The target is an NAD(P)-binding protein from Ceratobasidiaceae.

Target sequence: MVGVAIVTGAARGIGREIALRLASDGNDVAVNDISSKQAELEQLVEEIKQLGRKSITITGDVSKETEVQAMVQKTVDELGSLDIMVANAGILPAPTPILEISEEDFDRTMGVNCKGVLYCYRAAATQMIKQGWGGRIIGASSMAGLHANPTFATYCASKFVVRAITQTAALEWGQYNITVNAYAPGFAR

Starting minibinder sequence: SIAEDQSEELEALLDLARRLLVRLLEELGGDDPDLVGLMEVLFFDNEGNTAIVNVVLKGDVMTVTTTEYDADGNVTSVVTQVYEIER

Modelled complex:
């Protein structure tokens, strides 16, 4: 069955690889990142088209709920539905001792990593409930969202929250045949 | 179980984890035998159960441990699978 996916933060890295895998699985894919990444998004769209799937670029800031709502609407308008939401967009602030964390950096990080995930979940679930056949929602945590690290308190907090929102959403939206899960990459020596 | 109910997502995730962790290890020095790629995936259902899939890539060996928990936090299943991967 052909599905339609959105991947946020898709211009590079894990988001890029997820978008390509979803296309290989037979999904049409909308790829999102901030406007300065438009060229990378266009390159990704061309790769997805080479896999035989439809794809569009959507620039937008996930920390702005109206932009997330517009992203979902454009995806539905151009690709026909929303079946998979991957809320992958995130930022990593510079290492900063807790005593030196600025309110501005804290708010910006929480805006993207926490609120951005909430907004993507909420907009996707709203659309999927209207469609009536369920869907899949996946959020990006981190090993830093499971384990604390010195100088990364803002980032850790923003990624710990992803589990809470994900687990709560899974409890609330299972009745609609919507699954909500998360992944948490990392490395060690 | 969650692992059975979401088995297509699990298989897609394992392949994605393999590709991403191999690339990450290559970018960070390639042949460092002490560098380990890590990924956890958290699966939830609407009954409060959880499955945690822990993926460890060390060298050419990917070890996947799936631990399932009931709504009270009790472990109900642990399955470990070991794969030799291609680089």
């Amino acid at each position: 069955m052909v599905g339609v996916a959105i991947v946020t933060g898709a211009a590079r890295g894990i988001g890029r690889e997820i978008a390509l895998r979803l296309a290989s699985d037979g999904n049409d894919v909308a790829v999102n990142d901030i406007s300065s990444k438009q060229a990378e998004l266009e390159q990704l769209v061309e790769e997805i088209k080479q896999l035989g799937r439809k794809s569009i670029t959507i620039t937008g800031d996930v920390s702005k709920e109206t932009e997330v709502q517009a992203m979902v609407q454009k995806t539905v308008d151009e690709l026909g539905s929303l079946d998979i939401m991957v809320a992958n967009a995130g930022i990593l602030p510079a290492p900063t001792p807790i005593l030196e964390i600025s309110e501005e950096d804290f708010d910006r990080t929480m805006g993207v990593n926490c609120k951005g995930v909430l907004y993507c979940y909420r907009a996707a679930a709203t659309q999927m409930i209207k469609q009536g056949w369920g869907g899949r929602i996946i959020g990006a945590s981190s090993m830093a969202g499971l384990h604390a690290n010195p100088t990364f308190a803002t980032y850790c907090a923003s990624k710990f929250v992803v589990r809470a929102i994900t687990q709560t959403a899974a409890l609330e939206w299972g009745q609609y045949n919507i699954t909500v899960n998360a992944y948490a990459p990392g490395f060690a020596r | 179980s969650i692992a059975e109910d979401q088995s297509e997502e699990l298989e897609a995730l394992l392949d994605l984890a393999r590709r991403l962790l191999v690339r990450l290890l290559e970018e960070l020095g390639g042949d460092d035998p002490d560098l380990v790629g890590l990924m956890e995936v958290l699966f939830f259902d609407n009954e409060g159960n959880t499955a945690i899939v822990n993926v460890v890539l060390k060298g050419d060996v990917m070890t996947v441990t799936t631990t399932e928990y009931d709504a009270d936090g009790n472990v109900t299943s642990v399955v470990t699978q070991v794969y030799e991967i291609e680089r």

All structures and outcomes described here are computed predictions, and none has been measured.

## Round 1: positions 9 and 28

Changing the binder's glutamate 9 and leucine 28 to alanine leaves the ranking about level with the starting design, which remains the reference. Both lie in the first helix. Ala9 gives up a salt bridge to target Arg136, while Ala28 still touches target Phe187. Neither original side chain appears essential here.

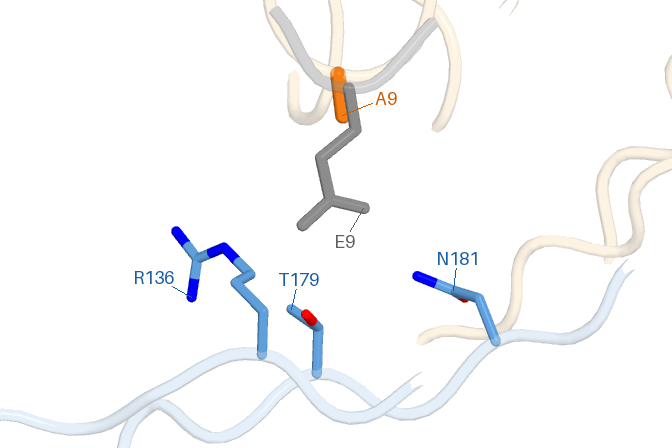
Glutamate 9 to alanine, with the old side chain gray, the new one orange, and target Arg136, Thr179 and Asn181 blue. These views use one predicted model apiece and draw its polar contacts as dashes; the discussion ignores those that don't recur across predictions.

## Round 2: positions 20 and 43

With leucine 20 to phenylalanine and phenylalanine 43 to leucine, the design ranks far higher. Helix position 20 shifts from target Glu17 to Ile14, a more natural partner for a nonpolar side chain, and binder Leu16 also reaches Ile14. Position 43, in the first strand, stays against target Asn181. This round cannot separate the two substitutions, and both enter the reference.

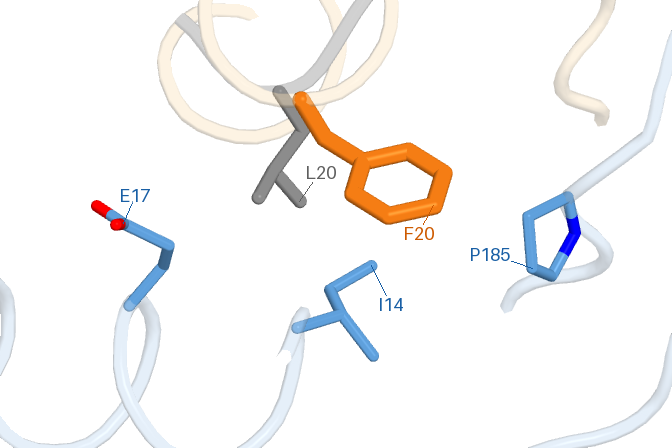
Leucine 20 to phenylalanine, beside target Ile14, Glu17 and Pro185.

## Round 3: positions 36 and 44

Valine 36 to isoleucine, paired with phenylalanine 44 to threonine, has a negative predicted effect. Both strand positions keep their backbone hydrogen bonds. Thr44 adds a hydrogen bond to the backbone of target Val180 but loses the ring's contacts with Arg163 and Thr166, and binder Leu16 leaves target Ile14. The missing ring is a plausible cause, though not isolated here. Neither substitution is kept.

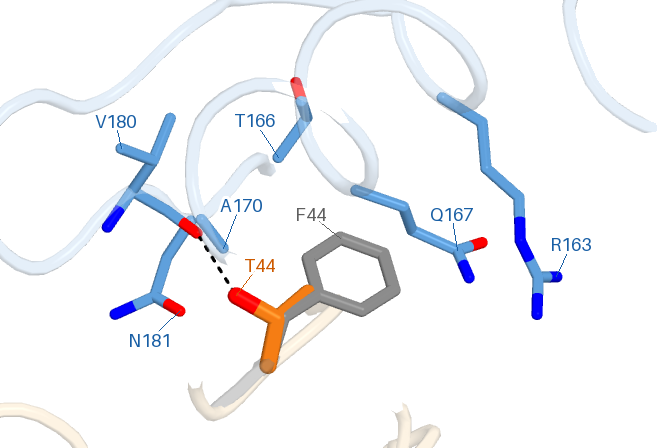
Phenylalanine 44 to threonine, among target Arg163, Thr166, Gln167 and Val180.

## Round 4: position 13

Leucine 13 to tryptophan ranks about the same and is not adopted. From the helix, leucine only grazes target Tyr183, whereas tryptophan lies against Ile18, Ile138 and Tyr183. The contacts do not explain why this broader nonpolar coverage brings no gain.

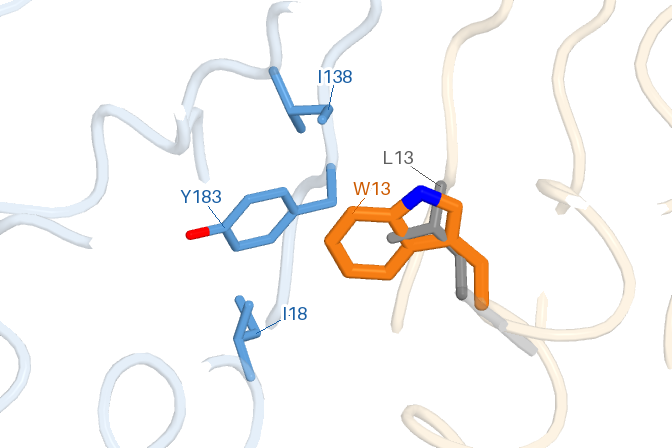
Leucine 13 to tryptophan, with target Ile18, Ile138 and Tyr183.

## Round 5: position 46

The predicted effect of asparagine 46 to alanine is neutral, so the reference stands. Either loop residue rests against target Gly174, which suggests that the amide group contributes little.

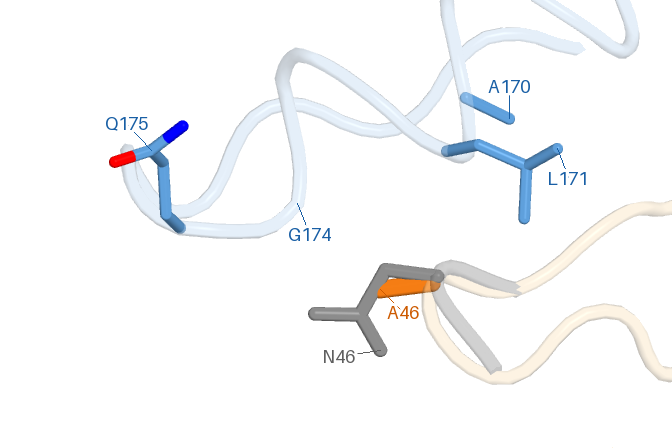
Asparagine 46 to alanine, near target Leu171, Gly174 and Gln175.

## Round 6: position 9

Glutamate 9 to tyrosine ranks lower and is dropped. In the reference, Glu9 touches target Ile138 and hydrogen-bonds to Asn181. Tyrosine instead leans on target Arg136 and hydrogen-bonds to it, while binder Leu16 loses target Ile14. Since alanine is tolerated in round 1, the ring's bulk may matter more than the lost charge.

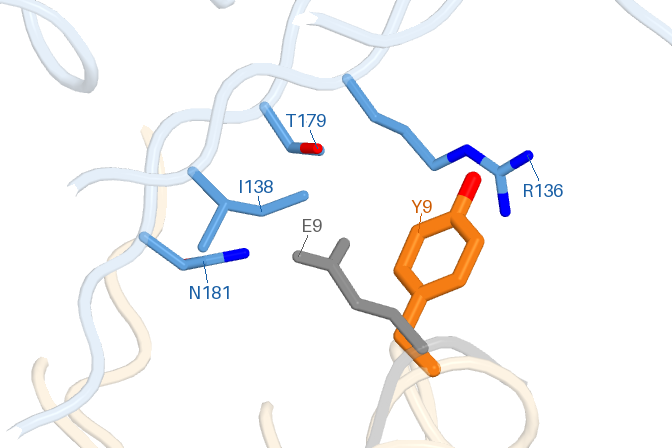
Glutamate 9 to tyrosine, with target Arg136, Ile138 and Asn181.

## Round 7: position 12

Alanine 12 to phenylalanine has a positive predicted effect. Alanine scarcely reaches target Arg21, but the ring extends from the helix to both Arg21 and Leu22, and binder Leu13 gains contact with target Ile138. Covering a leucine and the aliphatic stem of an arginine probably buries useful nonpolar surface. Phe12 joins the reference.

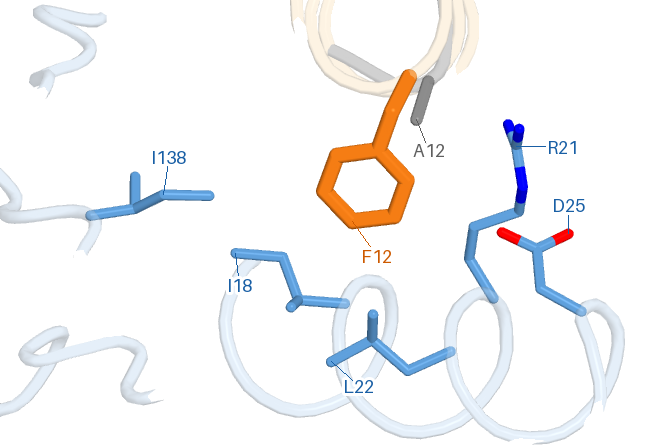
Alanine 12 to phenylalanine, beside target Ile18, Arg21, Leu22 and Ile138.

## Round 8: positions 12 and 47

Together, phenylalanine 12 to glutamine and glutamate 47 to tyrosine rank worse. Gln12 stays on target Arg21 and hydrogen-bonds to Asp25 and Arg136, but loses Leu22, and binder Leu13 parts from target Ile138. Loop position 47 only brushes target Leu171 in either form. The new polar bonds, which must compete with water, may not repay the lost nonpolar contact, although Tyr47 could share the blame. Both substitutions are discarded.

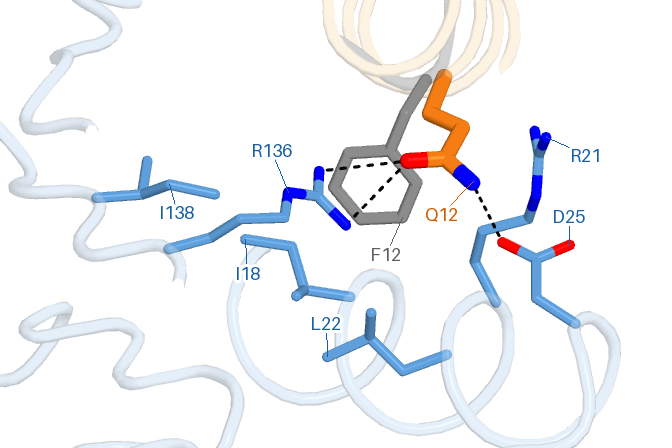
Phenylalanine 12 to glutamine, with target Arg21, Leu22, Asp25 and Arg136.

## Round 9: positions 42 and 44

Leucine 42 to valine with phenylalanine 44 to tyrosine ranks far lower, and the reference holds. Both strand residues retain their backbone hydrogen bonds, but the shorter Val42 no longer nestles against target Arg163 and Ala182. Tyr44 keeps target Thr166 and Gln167 and adds Ala170, while binder Glu40 gains a salt bridge to target Arg163. The cost could come from a gap at 42, a poorly accommodated hydroxyl at 44, or both.

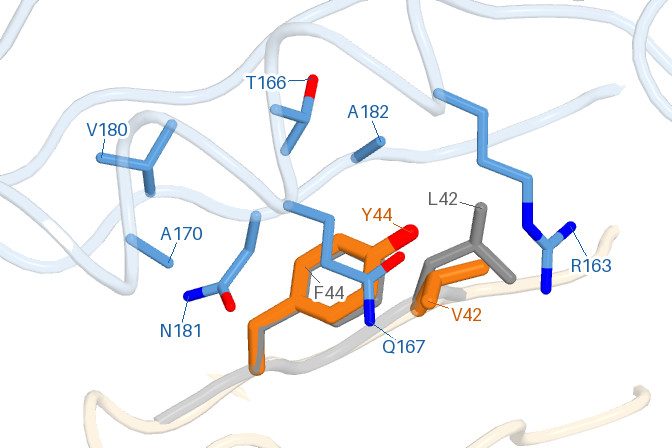
Leucine 42 to valine and phenylalanine 44 to tyrosine, among target Arg163, Thr166, Gln167, Ala170 and Ala182.

## Round 10: position 44

For phenylalanine 44 to arginine, the predicted effect is strongly negative, and Phe44 stays. Arginine keeps target Gln167 but trades Thr166 for Ala170. The side chain of binder Leu42 also moves off target Arg163 and Ala182 toward Gln167. A flexible, charged residue seems to replace the ring poorly and to unsettle its neighbor.

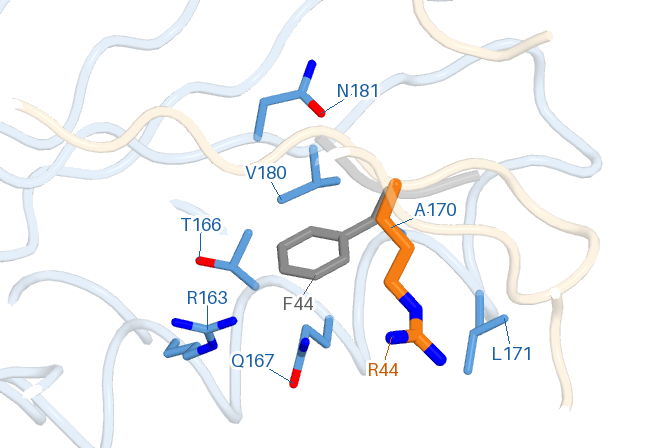
Phenylalanine 44 to arginine, near target Arg163, Thr166, Gln167 and Ala170.

## Round 11: position 20

Returning phenylalanine 20 to leucine makes little difference to the ranking, so Phe20 remains. Both residues touch target Ile14, with the ring also meeting Pro185 and leucine meeting Glu17. Contacts elsewhere are both gained and lost. The result hints that Leu43 matters in round 2, but that substitution is never tested alone, and the reference now also carries Phe12.

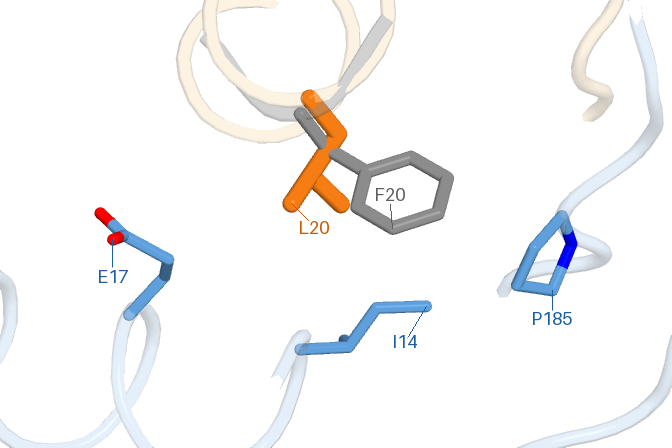
Phenylalanine 20 to leucine, beside target Ile14, Glu17 and Pro185.

## Round 12: position 44

On its own, phenylalanine 44 to threonine ranks worse and is set aside. Threonine preserves the backbone hydrogen bond to target Asn181 and the contact with Gln167, but exchanges Thr166 for Ala170. As in round 3, a small polar side chain probably covers this target helix less well than the ring.

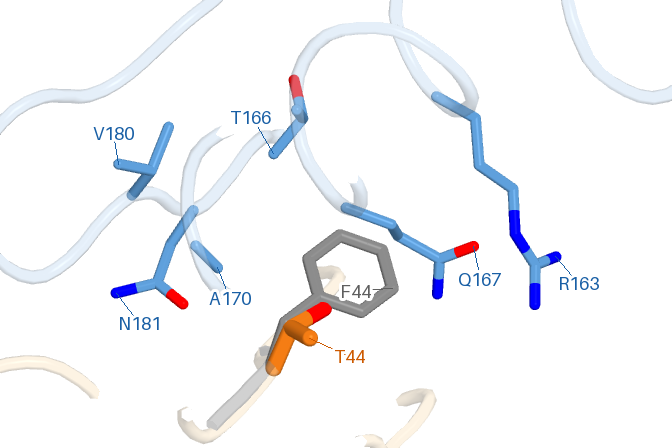
Phenylalanine 44 to threonine, with target Thr166, Gln167, Ala170 and Asn181.

## Round 13: position 16

Leucine 16 to isoleucine ranks higher and is carried forward. Leucine touches target Ile18, whereas isoleucine spans Ile14, Ile18 and Arg21. Farther away, binder Leu24 and Leu35 reach target Ala188, binder Leu28 leaves target Phe187, and binder Val36 moves its backbone hydrogen bond from target Ala188 to Arg189. The two side chains are isomers, so the gain probably reflects a shape that fits better between the helices.

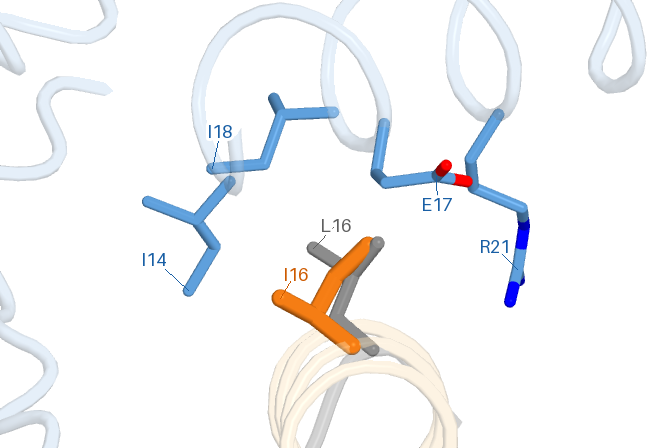
Leucine 16 to isoleucine, among target Ile14, Glu17, Ile18 and Arg21.

## Round 14: position 9

Applied to the current reference, glutamate 9 to tyrosine again has a negative predicted effect, and Glu9 is retained. Its salt bridge to target Arg136 and contact with Ile138 give way to a contact with Met1, and binder Phe12 also loses target Ile138. Tyrosine finds a different partner than in round 6, consistent with a ring that has no good seat here.

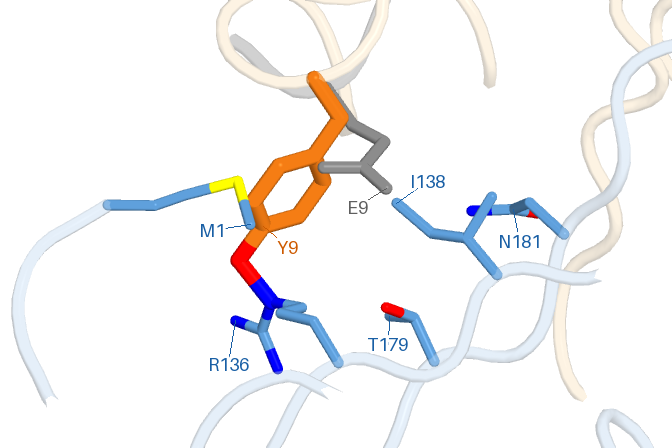
Glutamate 9 to tyrosine, with target Met1, Arg136 and Ile138.

## Round 15: position 38

Leucine 38 to phenylalanine ranks about level with the reference and is not kept. The strand's backbone hydrogen bonds to target Gly186 and Phe187 persist, while the side chain stays on Phe187 and swaps Met143 for Arg189. The trade appears roughly even.

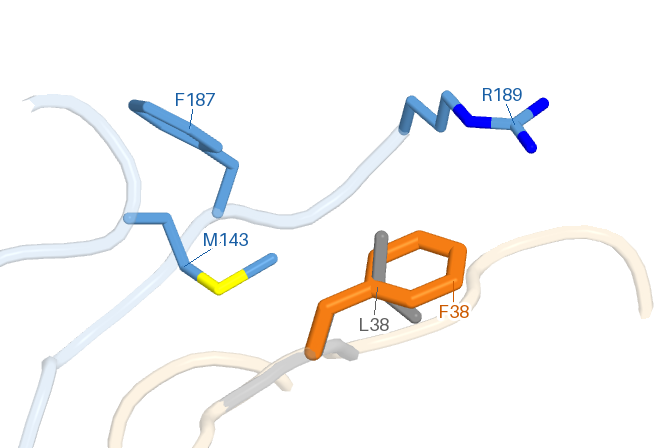
Leucine 38 to phenylalanine, near target Met143, Phe187 and Arg189.

## The resulting design

The best design overall is the reference from round 13, which ranks far higher than the start. It carries alanine 12 to phenylalanine, leucine 16 to isoleucine, leucine 20 to phenylalanine and phenylalanine 43 to leucine.

Final sequence: SIAEDQSEELEFLLDIARRFLVRLLEELGGDDPDLVGLMEVLLFDNEGNTAIVNVVLKGDVMTVTTTEYDADGNVTSVVTQVYEIER

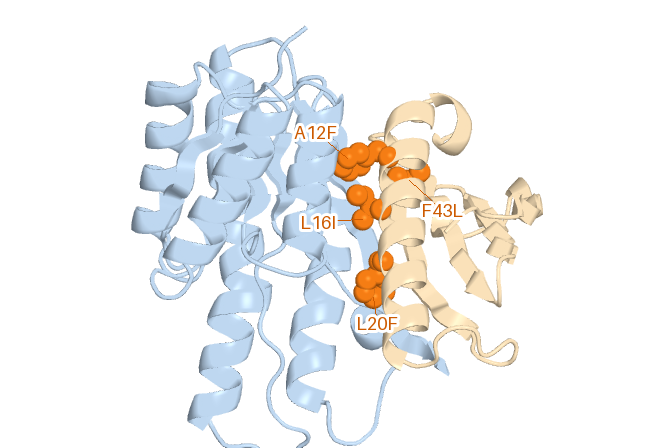
The final complex, with the target pale blue, the binder pale orange, and side chains that differ from the start as orange spheres.

## What the predictions favor

The predictions favor a binder that presents a helix and a strand. On the helix, they prefer a large nonpolar residue such as Phe12 against target Arg21 and Leu22, and Ile16 against target Ile14 and Ile18. Position 20 accepts phenylalanine or leucine. Modelled salt bridges flank this patch, joining binder Glu9 to target Arg136, binder Glu11 and Asp15 to target Arg21, and binder Arg23 to target Glu17.

On the strand, positions 36, 38, 40, 42 and 44 make backbone hydrogen bonds along the target from Asn181 to Arg189. Side chains matter too: the favored arrangement keeps binder Phe44 over target Thr166 and Gln167, with less direct support for binder Leu42 and Leu43.

The predictions disfavor tyrosine at binder position 9 and threonine or arginine at 44. Glutamine at 12, valine at 42 and tyrosine at 44 are also suspect, though each is seen only in a pair. Larger aromatic residues at 13 and 38 bring no predicted benefit, so added bulk appears to help only where the target's surface suits it.